# Tuning a minibinder against an APT family kinase

A tryptophan flanked by arginines marked one side of the binding site on this target, an aminoglycoside phosphotransferase (APT) family kinase protein. Elsewhere the site offered a greasy stretch of helix, a cluster of acidic side chains and a proline-rich loop. The binder was a helical miniprotein of 82 residues. Every structure and outcome here was computed, and none was measured in a laboratory.

Target sequence: MGGKAEANRTIPVREGEDFDREKVERFLRENLRDLGPEPLEVSQFPAGASNLTYSVRIGDWEAVLRRPPLGPVPPKAHDMVREATLLSKLHRVFPLAPKPFVICRDSSVIGAPFYVMERREGVVLDDAFPPEVEPTEELCRGISRTVVETLVKLHAVDWREAGLDGFGRPDGFLKRQVGGWIDRYHRSRTDEIPEIQFLTRWLADHVPESPAPTMIHNDFKLNNMLLDPEDLTKVVAVLDWEMTTVGDPLFDLAVSLSYWVERDDPEEMKDILPTVTPLPGFMTRAEMMELYARLSDRDLSSMHFYMTFAYFKLAVILQQIYFRWKRGQTRDRRFASFGERVRRLIRHAAELAERGRL

Starting binder: MTEEEKIKEIEKIAIEAMEQINLLFDRAEDELPEVDEEFFEDFFDSYFRNFGVKSLEELNSLSVEEFEDLKEDYKKRKKENS

Here is the predicted structure of the unmutated complex.
């Protein structure tokens, strides 16, 4: 019934974003086995403003090269070595994480460290379906299910047996998160918001005991999932592992759900988080939590706290942008509405805290 | 594109940038030294260098035509270095 979703396509490498192909080809041939005699061919995935990704091909062999953004990056930001090292261990126990083939730490090859991994073909959903796909209610519900199933699988990984001992600092994770985000709000404070004193005190006072630590993605969203073009309910890969750590699985779930917009959500949520999830058929956050609880056998009685905190975090993100706008001497109308959006999110989170339940 | 569409795209870019920075700070309890506000601002602005601008403020100052050209114009920036 629905049309075949077109696989992600590449474009010619954008000017200013190319690299020395002879040096890269030499590196690949020196570090990988069974490459044919054909010359290296390079094209580019039309990625956003973050890390740069390229299709690299030698004959029948194809892979993805991933590097940091151009120009100087702050220390440890966009750490390709950390990301690839994680993937090499995680892939064995979570195959939706792409397998890295090689890491290049030598910045003389392209001007920065990079890694090369298997290519996975697929579709990314962000704020629209591909035009050839009809988003039926059955399809949208199926996508919702696979999102939850995928996150459950990630949280079930035995990270110690995967060789990820020492990756992250899981002890005290949630308490540090709460304290850190409250501090970031205060550092970006502008206007008086009546509910903020109650909300920040409530968050500090109600931190639940975390479950046993798990792998968490820290950015688990639809636009970081690659879906099968022949069946959008099947996940081919989970992308963007740069921020992954070992921590609280309910924190990870709540982050994902805070970006899961429902049709009946306040307009401020729909305006700042454009996505496909308000379409008919997608599960509600409550349905997704129920499914997660059933599949994971986890106790979600604390999710009221985690969701309150997740909405507070979103408000802080907007507040930090608003603070910069107000402090940065710009009077650009385009950001003036952020102050009102922050106030509404803070009120929403405070109402959740006061209610004592979802 | 329309002015409204440009505004929404810039808002999305800014939110994504700030989200990524905060995720790094969340990880910093494990790996990074304490950072001050100046470093935070420089780090936030560095996100926009991928667009060939120095800051969010510079990105905001572009006309719709300039913003569309910027999105299309990774090629044009290379010619400046020849």
């Amino acid at each position: 019934m629905g049309g075949k979703a077109e696989a992600n396509r590449t474009i010619p490498v954008r000017e200013g974003e190319d690299f020395d192909r002879e040096k890269v080809e030499r590196f690949l041939r020196e570090n990988l086995r069974d490459l044919g005699p054909e010359p290296l061919e390079v094209s580019q995935f039309p990625a956003g403003a973050s890390n740069l990704t390229y299709s690299v091909r030698i004959g029948d062999w194809e892979a993805v090269l991933r590097r940091p953004p151009l120009g100087p990056v702050p220390p440890k930001a966009h750490d390709m070595v950390r990301e690839a090292t994680l993937l090499s261990k995680l892939h064995r126990v979570f195959p939706l994480a792409p397998k890295p083939f090689v890491i290049c730490r030598d910045s003389s090859v392209i001007g920065a460290p990079f890694y090369v991994m298997e290519r996975r073909e697929g579709v990314v959903l962000d704020d629209a379906f591909p035009p050839e796909v009809e988003p039926t209610e059955e399809l949208c519900r199926g996508i919702s299910r696979t999102v939850v199933e995928t996150l459950v699988k990630l949280h079930a990984v035995d990270w110690r047996e995967a060789g990820l001992d020492g990756f992250g600092r899981p002890d005290g994770f949630l308490k540090r998160q709460v304290g850190g985000w409250i501090d970031r709000y205060h550092r970006s404070r502008t206007d008086e918001i009546p509910e903020i004193q109650f909300l920040t005190r409530w968050l500090a006072d109600h931190v639940p005991e975390s479950p046993a630590p798990t792998m968490i993605h820290n950015d688990f969203k639809l636009n970081n999932m690659l879906l099968d073009p022949e069946d959008l309910t099947k996940v081919v890969a989970v992308l963007d592992w740069e921020m992954t750590t070992v921590g609280d699985p309910l924190f990870d779930l709540a982050v994902s759900l805070s970006y899961w917009v429902e049709r009946d959500d306040p307009e401020e949520m729909k305006d700042i988080l454009p996505t496909v999830t308000p379409l008919p058929g997608f599960m509600t956050r409550a349905e997704m939590m129920e499914l997660y609880a059933r599949l994971s056998d986890r106790d979600l009685s604390s999710m009221h706290f985690y969701m309150t905190f997740a909405y507070f975090k979103l408000a802080v993100i907007l507040q930090q942008i608003y603070f910069r706008w107000k402090r940065g001497q710009t009077r650009d109308r385009r950001f003036a509405s952020f102050g009102e959006r922050v106030r509404r999110l803070i009120r929403h989170a405070a109402e959740l805290a006061e209610r004592g339940r979802l | 594109m329309t002015e409204e569409e440009k505004i929404k795209e810039i808002e999305k870019i800014a939110i994504e940038a700030m989200e990524q920075i905060n995720l790094l700070f969340d990880r910093a309890e494990d790996e990074l030294p304490e950072v001050d506000e100046e470093f935070f601002e420089d780090f936030f602005d560095s996100y926009f260098r991928n667009f060939g601008v120095k800051s969010l403020e510079e990105l905001n100052s572009l006309s719709v035509e300039e913003f569309e050209d910027l999105k299309e114009d990774y090629k044009k920036r290379k010619k400046e270095n020849s």

The binder's long first helix made most of the starting contacts. Its I15 and M18 lay against the target's I321 and neighbours, its N22 and D26 met W181 and R184, and its L23 and L24 rested on M243. In each round, a script mutated the best design so far, called the reference, and the variant was compared with it.

Round 1. In the R27E variant, predicted recognition of the target was far poorer than in the reference. The binder's R27, on helix 1, had hydrogen-bonded to the backbone of the target's K76 and E242 while lying against R82, despite their shared positive charge. Glutamate only grazed the target's R169, and the binder shifted. A carboxylate cannot donate hydrogen bonds to backbone carbonyls and may have been repelled by E242, which could explain the loss. R27 stayed.

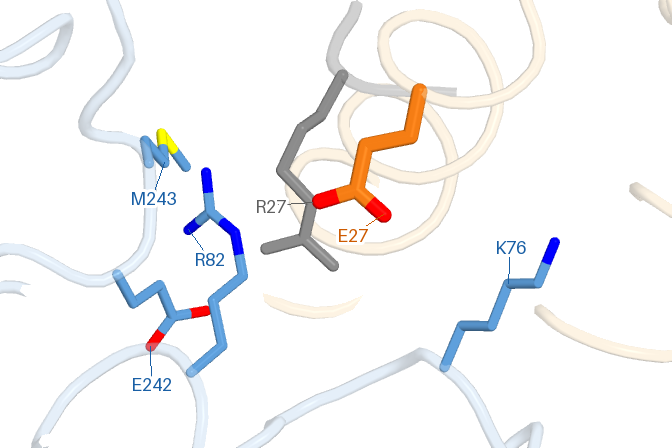
R27E with target residues K76, R82, E242 and M243, showing the old side chain in gray, the new one in orange and the target's residues in blue. In every panel, a dashed line is a polar contact in that particular model; the text goes by what most predictions agree on, which may be fewer bonds.

Round 2. After E31R, the binder was predicted to hold the target more loosely than the reference did. E31, at the end of helix 1, had formed a salt bridge with the target's R82. Arginine found no lasting partner, and the pose moved. Reversing the charge probably turned an attraction into a repulsion, and the mutation was dropped.

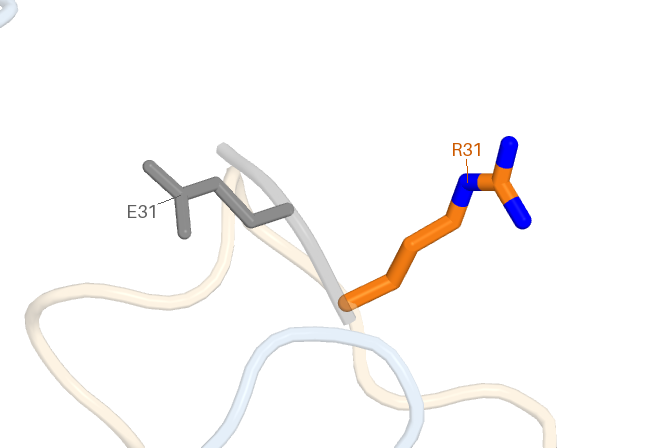
E31R, with the old binder laid onto the new pose and no target residue close enough to draw.

Round 3. The computed binding verdict for N60V was an improvement. On binder helix 3, N60 had touched the target's F335 and made a backbone hydrogen bond to R334. Valine kept only the F335 contact. A small nonpolar side chain plausibly suited that aromatic ring better than an amide, which is costly to take out of water. This variant became the reference.

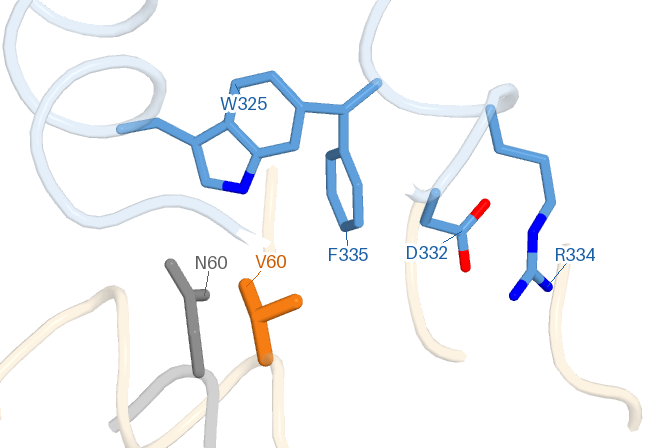
N60V with target residues W325, D332, R334 and F335.

Round 4. With L24M, modelled recognition was about equal to that of the reference. Leucine, on helix 1, had sat against the target's A77 and M243. The longer methionine kept both and also reached H78. Either hydrophobic side chain seemed adequate here, and leucine was retained.

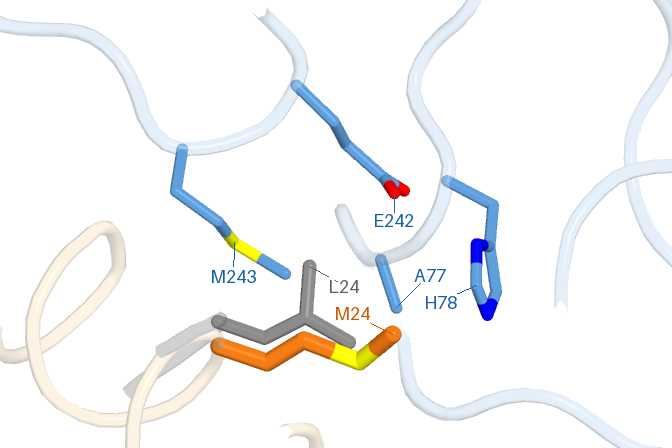
L24M with target residues A77, H78, E242 and M243.

Round 5. After E16Y, the binder was expected to hold on about as tightly as the reference. E16, also on helix 1, had no consistent contact, whereas tyrosine leaned on the target's A49. A loop alanine offers a ring little surface to bury, which may be why the contact made no difference. The mutation was not kept.

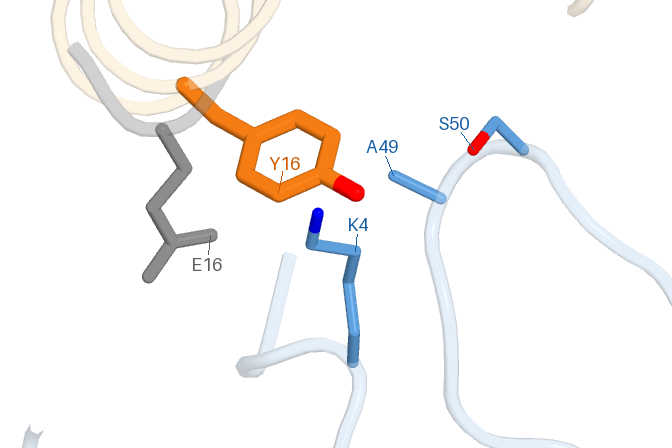
E16Y with target residues K4, A49 and S50.

Round 6. For Q20R, predicted binding was steady. Q20, midway along helix 1, had touched the target's A49 and hydrogen-bonded to D219. Arginine instead formed salt bridges with D219, D240 and E242. The charges matched well, but the cost of stripping water from them may have cancelled the benefit. The reference was unchanged.

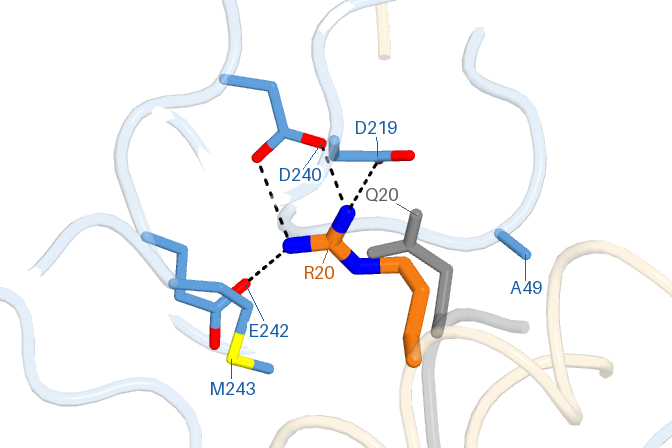
Q20R with target residues A49, D219, D240, E242 and M243.

Round 7. In the E29N+D30E variant, computed recognition roughly matched the reference. Near the end of helix 1, E29 had paired with the target's R176, and D30 with R169 and R176. N29 merely brushed R169, while E30 hydrogen-bonded to T245. The binder shifted, and its D26 traded a hydrogen bond to W181 for one to Q177. The lost salt bridges were apparently dispensable or offset by new contacts. Neither mutation was carried forward.

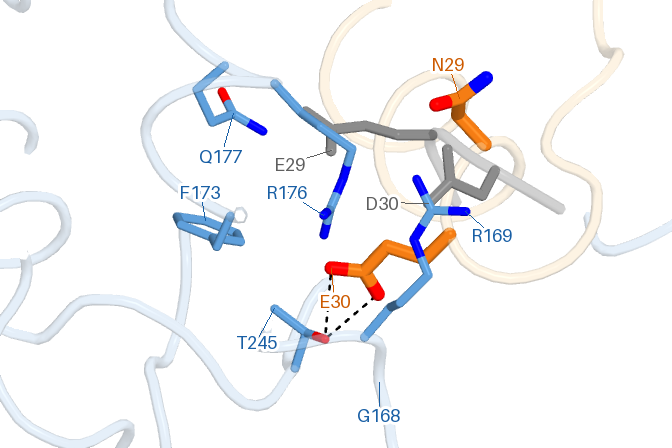
E29N+D30E with target residues G168, R169, F173, R176, Q177 and T245.

Round 8. After D26E, the modelled grip on the target was looser than that of the reference. From helix 1, D26 had lain against the target's Q177 and W181, with a hydrogen bond to the tryptophan and a salt bridge to R184. Glutamate kept all but the Q177 contact. So small a change did not clearly explain the result, although the extra methylene may have been awkward to fit. Aspartate stayed.

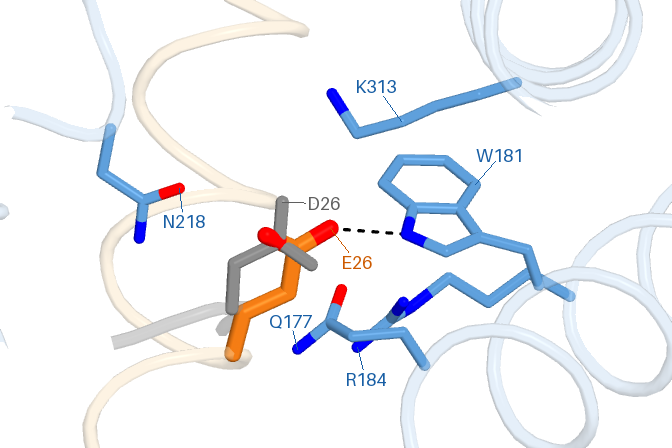
D26E with target residues Q177, W181, R184, N218 and K313.

Round 9. The predicted verdict on R27N+E41Q was no real change. On helix 1, N27 gave up arginine's contacts with the target's K76 and R82, but stayed against M243 and hydrogen-bonded to its backbone. On helix 2, Q41 lost the salt bridge to the target's R327 and rested on R324. Set beside round 1, this suggested that position 27 could manage without a positive charge if it still donated a hydrogen bond, though the paired mutation left that uncertain. Both were set aside.

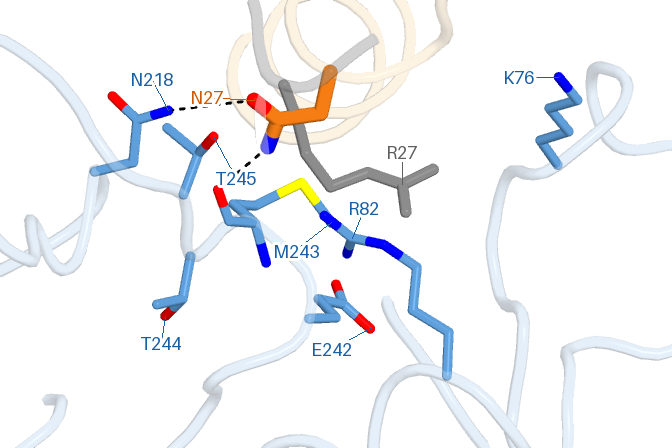
R27N with target residues K76, R82, N218, E242, M243, T244 and T245.

Round 10. In the F40G variant, predicted recognition was poorer than in the reference. F40, on helix 2, had only skimmed the target's Q320, and glycine made no stable contact. The pose changed, and the binder's E3 and E41 lost their salt bridges to R334 and R327. The damage was probably indirect, since replacing a large ring with flexible glycine can loosen a helix and its packing within the binder. F40 remained.

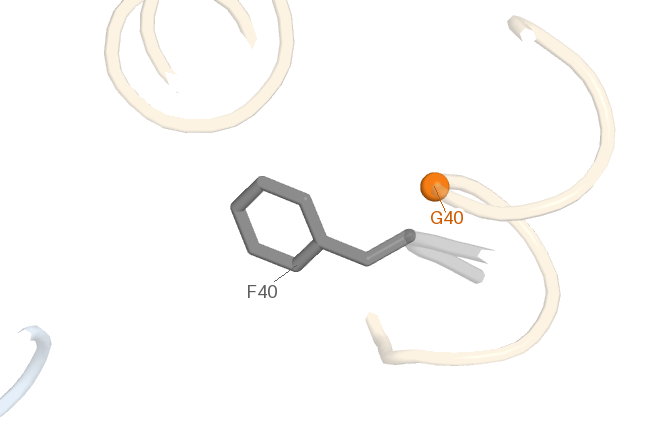
F40G, with the old binder laid onto the new pose and no target residue near enough to show.

Round 11. After E3D, the computed hold on the target was about as tight as before. At the start of helix 1, either acid formed a salt bridge with the target's R334. A flexible arginine could presumably accommodate the shorter partner. The reference kept E3.

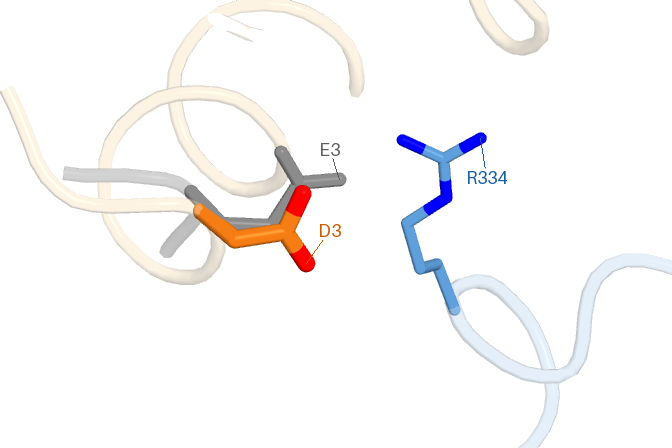
E3D with target residue R334.

Round 12. For K75V, the modelled binding verdict was steady. Neither lysine nor valine at this spot on helix 5 had a lasting contact with the target, so there was little at the interface to gain or lose. The mutation was not adopted.

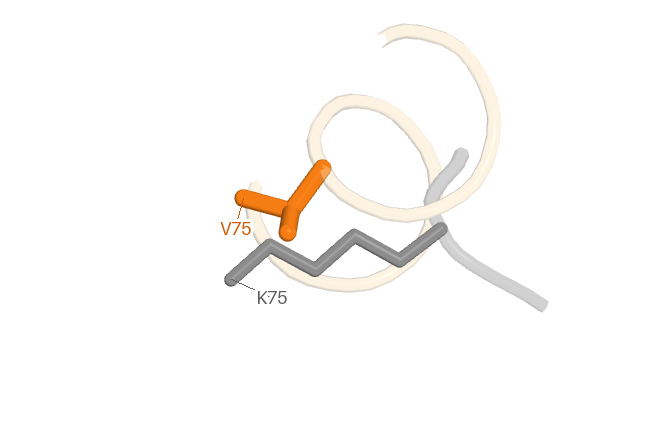
K75V, with the old binder laid onto the new pose and no target residue within drawing range.

Round 13. With K78R, predicted recognition was level with the reference. K78, further along helix 5, had no regular partner, and arginine came just within reach of the target's P12. The swap preserved the charge at the fringe of the site, and lysine stayed.

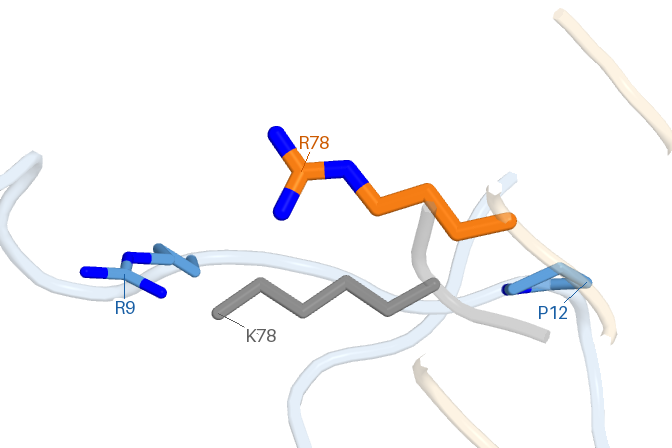
K78R with target residues R9 and P12, the old binder laid onto the new pose.

Round 14. After I7H, the binder was predicted to hold the target more tightly than the reference did. I7, early in helix 1, had touched the target's R334 in the starting design but had no consistent contact in the current reference. Histidine settled against both R334 and F335. Its flat, polar ring may have suited a partly exposed spot between an arginine and a phenylalanine. The variant, now carrying N60V+I7H, became the reference.

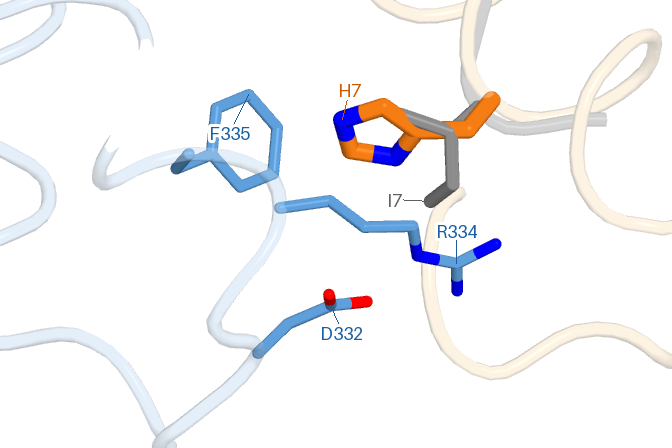
I7H with target residues D332, R334 and F335.

Round 15. The computed verdict on D30Y was essentially unchanged binding. Tyrosine lost aspartate's salt bridge to the target's R169 and found no stable replacement, while elsewhere the binder's H7 gained a hydrogen bond to R334. As in round 7, the pairing at this end of helix 1 looked expendable. D30 was retained.

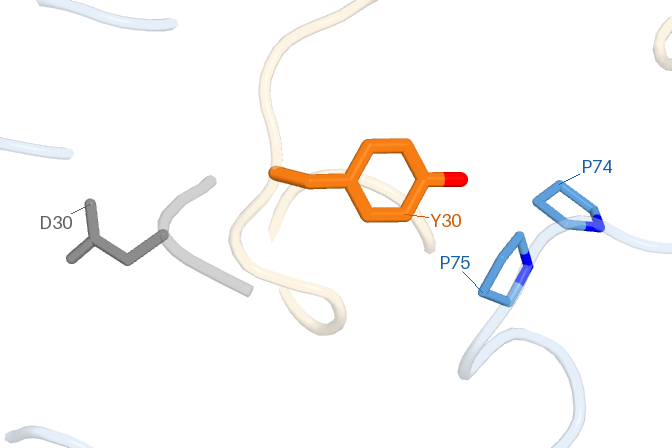
D30Y with target residues P74 and P75, the old binder laid onto the new pose.

Round 16. In the I15M variant, modelled recognition was on a par with the reference. From helix 1, I15 had nestled against the target's L318, I321 and F338. Methionine lost F338 but still covered L318 and I321, which seemed to be enough on this hydrophobic patch. Isoleucine stayed.

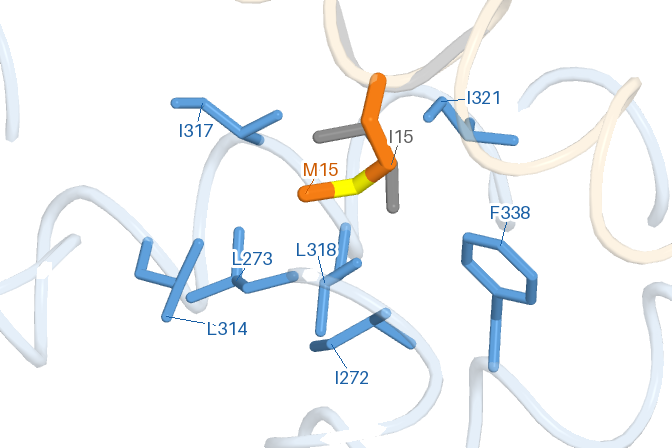
I15M with target residues I272, L273, L314, I317, L318, I321 and F338.

Round 17. After Q20K+F39E, the predicted hold on the target was tighter than that of the reference. On helix 1, K20 exchanged glutamine's hydrogen bond to the target's D219 for salt bridges with D240 and E242, and lay along S50 and M243. On helix 2, E39 touched the target's P75 where phenylalanine had covered V73 and P74. The binder shifted, and its E19 gained a salt bridge to K313. Lysine matched the acidic cluster, but arginine had also paired there without benefit, so the gain could have come from either mutation or both. Both were kept.

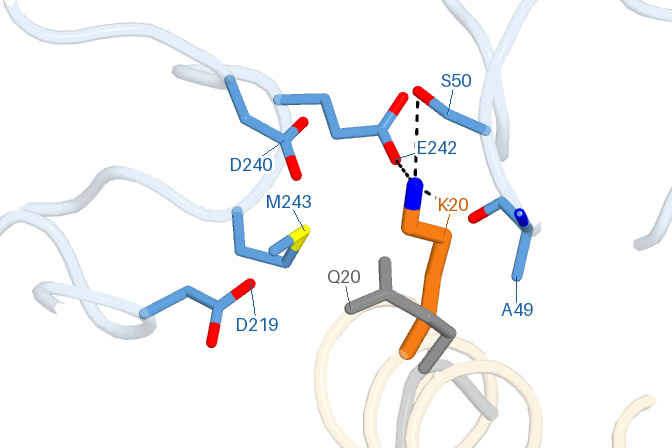
Q20K with target residues A49, S50, D219, D240, E242 and M243.

The best design overall carried I7H+Q20K+F39E+N60V. It was predicted to bind far better than the starting design, and its interface was modelled with confidence.

Final binder: MTEEEKHKEIEKIAIEAMEKINLLFDRAEDELPEVDEEEFEDFFDSYFRNFGVKSLEELVSLSVEEFEDLKEDYKKRKKENS

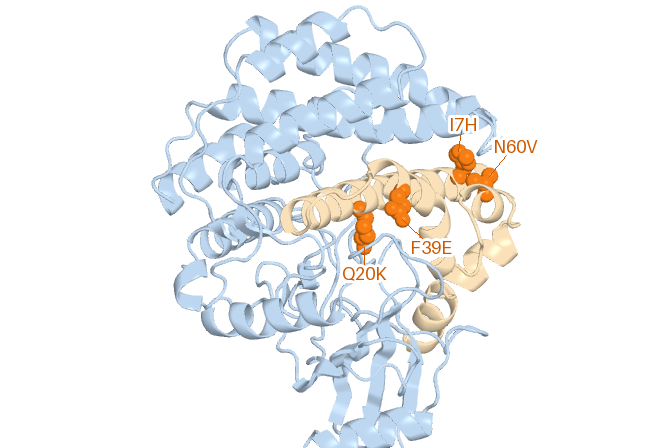
The whole final complex, with the target in pale blue, the binder in pale orange and side chains that differ from the start as orange spheres.

## What this target wants from a binder

The predictions favored a long helix with chemistry matched to each patch beneath it. In the final model, the binder's I15 and M18 covered the hydrophobic surface around the target's I321, and L23 and L24 covered M243. Methionine served equally well at 15 and 24. The binder's E11 paired with R341, E19 with K221 and K313, and N22 hydrogen-bonded to R184 and Q320. Positions 11, 18, 19, 22 and 23 were never mutated, so their importance rested on contacts alone.

The predicted gains from single mutations both lay at the target's R334 and F335, which favored histidine at binder position 7 and a small hydrophobic valine at 60. Lysine at 20, facing D240 and E242, was favored together with glutamate at 39, but neither was tried alone.

The models also favored keeping a short acid at binder position 26 beside the target's W181 and R184, a hydrogen-bond donor at 27, an acid at 31 opposite R82, and phenylalanine at 40. They argued against glutamate at 26 or 27, arginine at 31 and glycine at 40. Mutations at 3, 16, 29, 30, 75 and 78 made little predicted difference, and an added contact or salt bridge was not in itself a sign of a better design.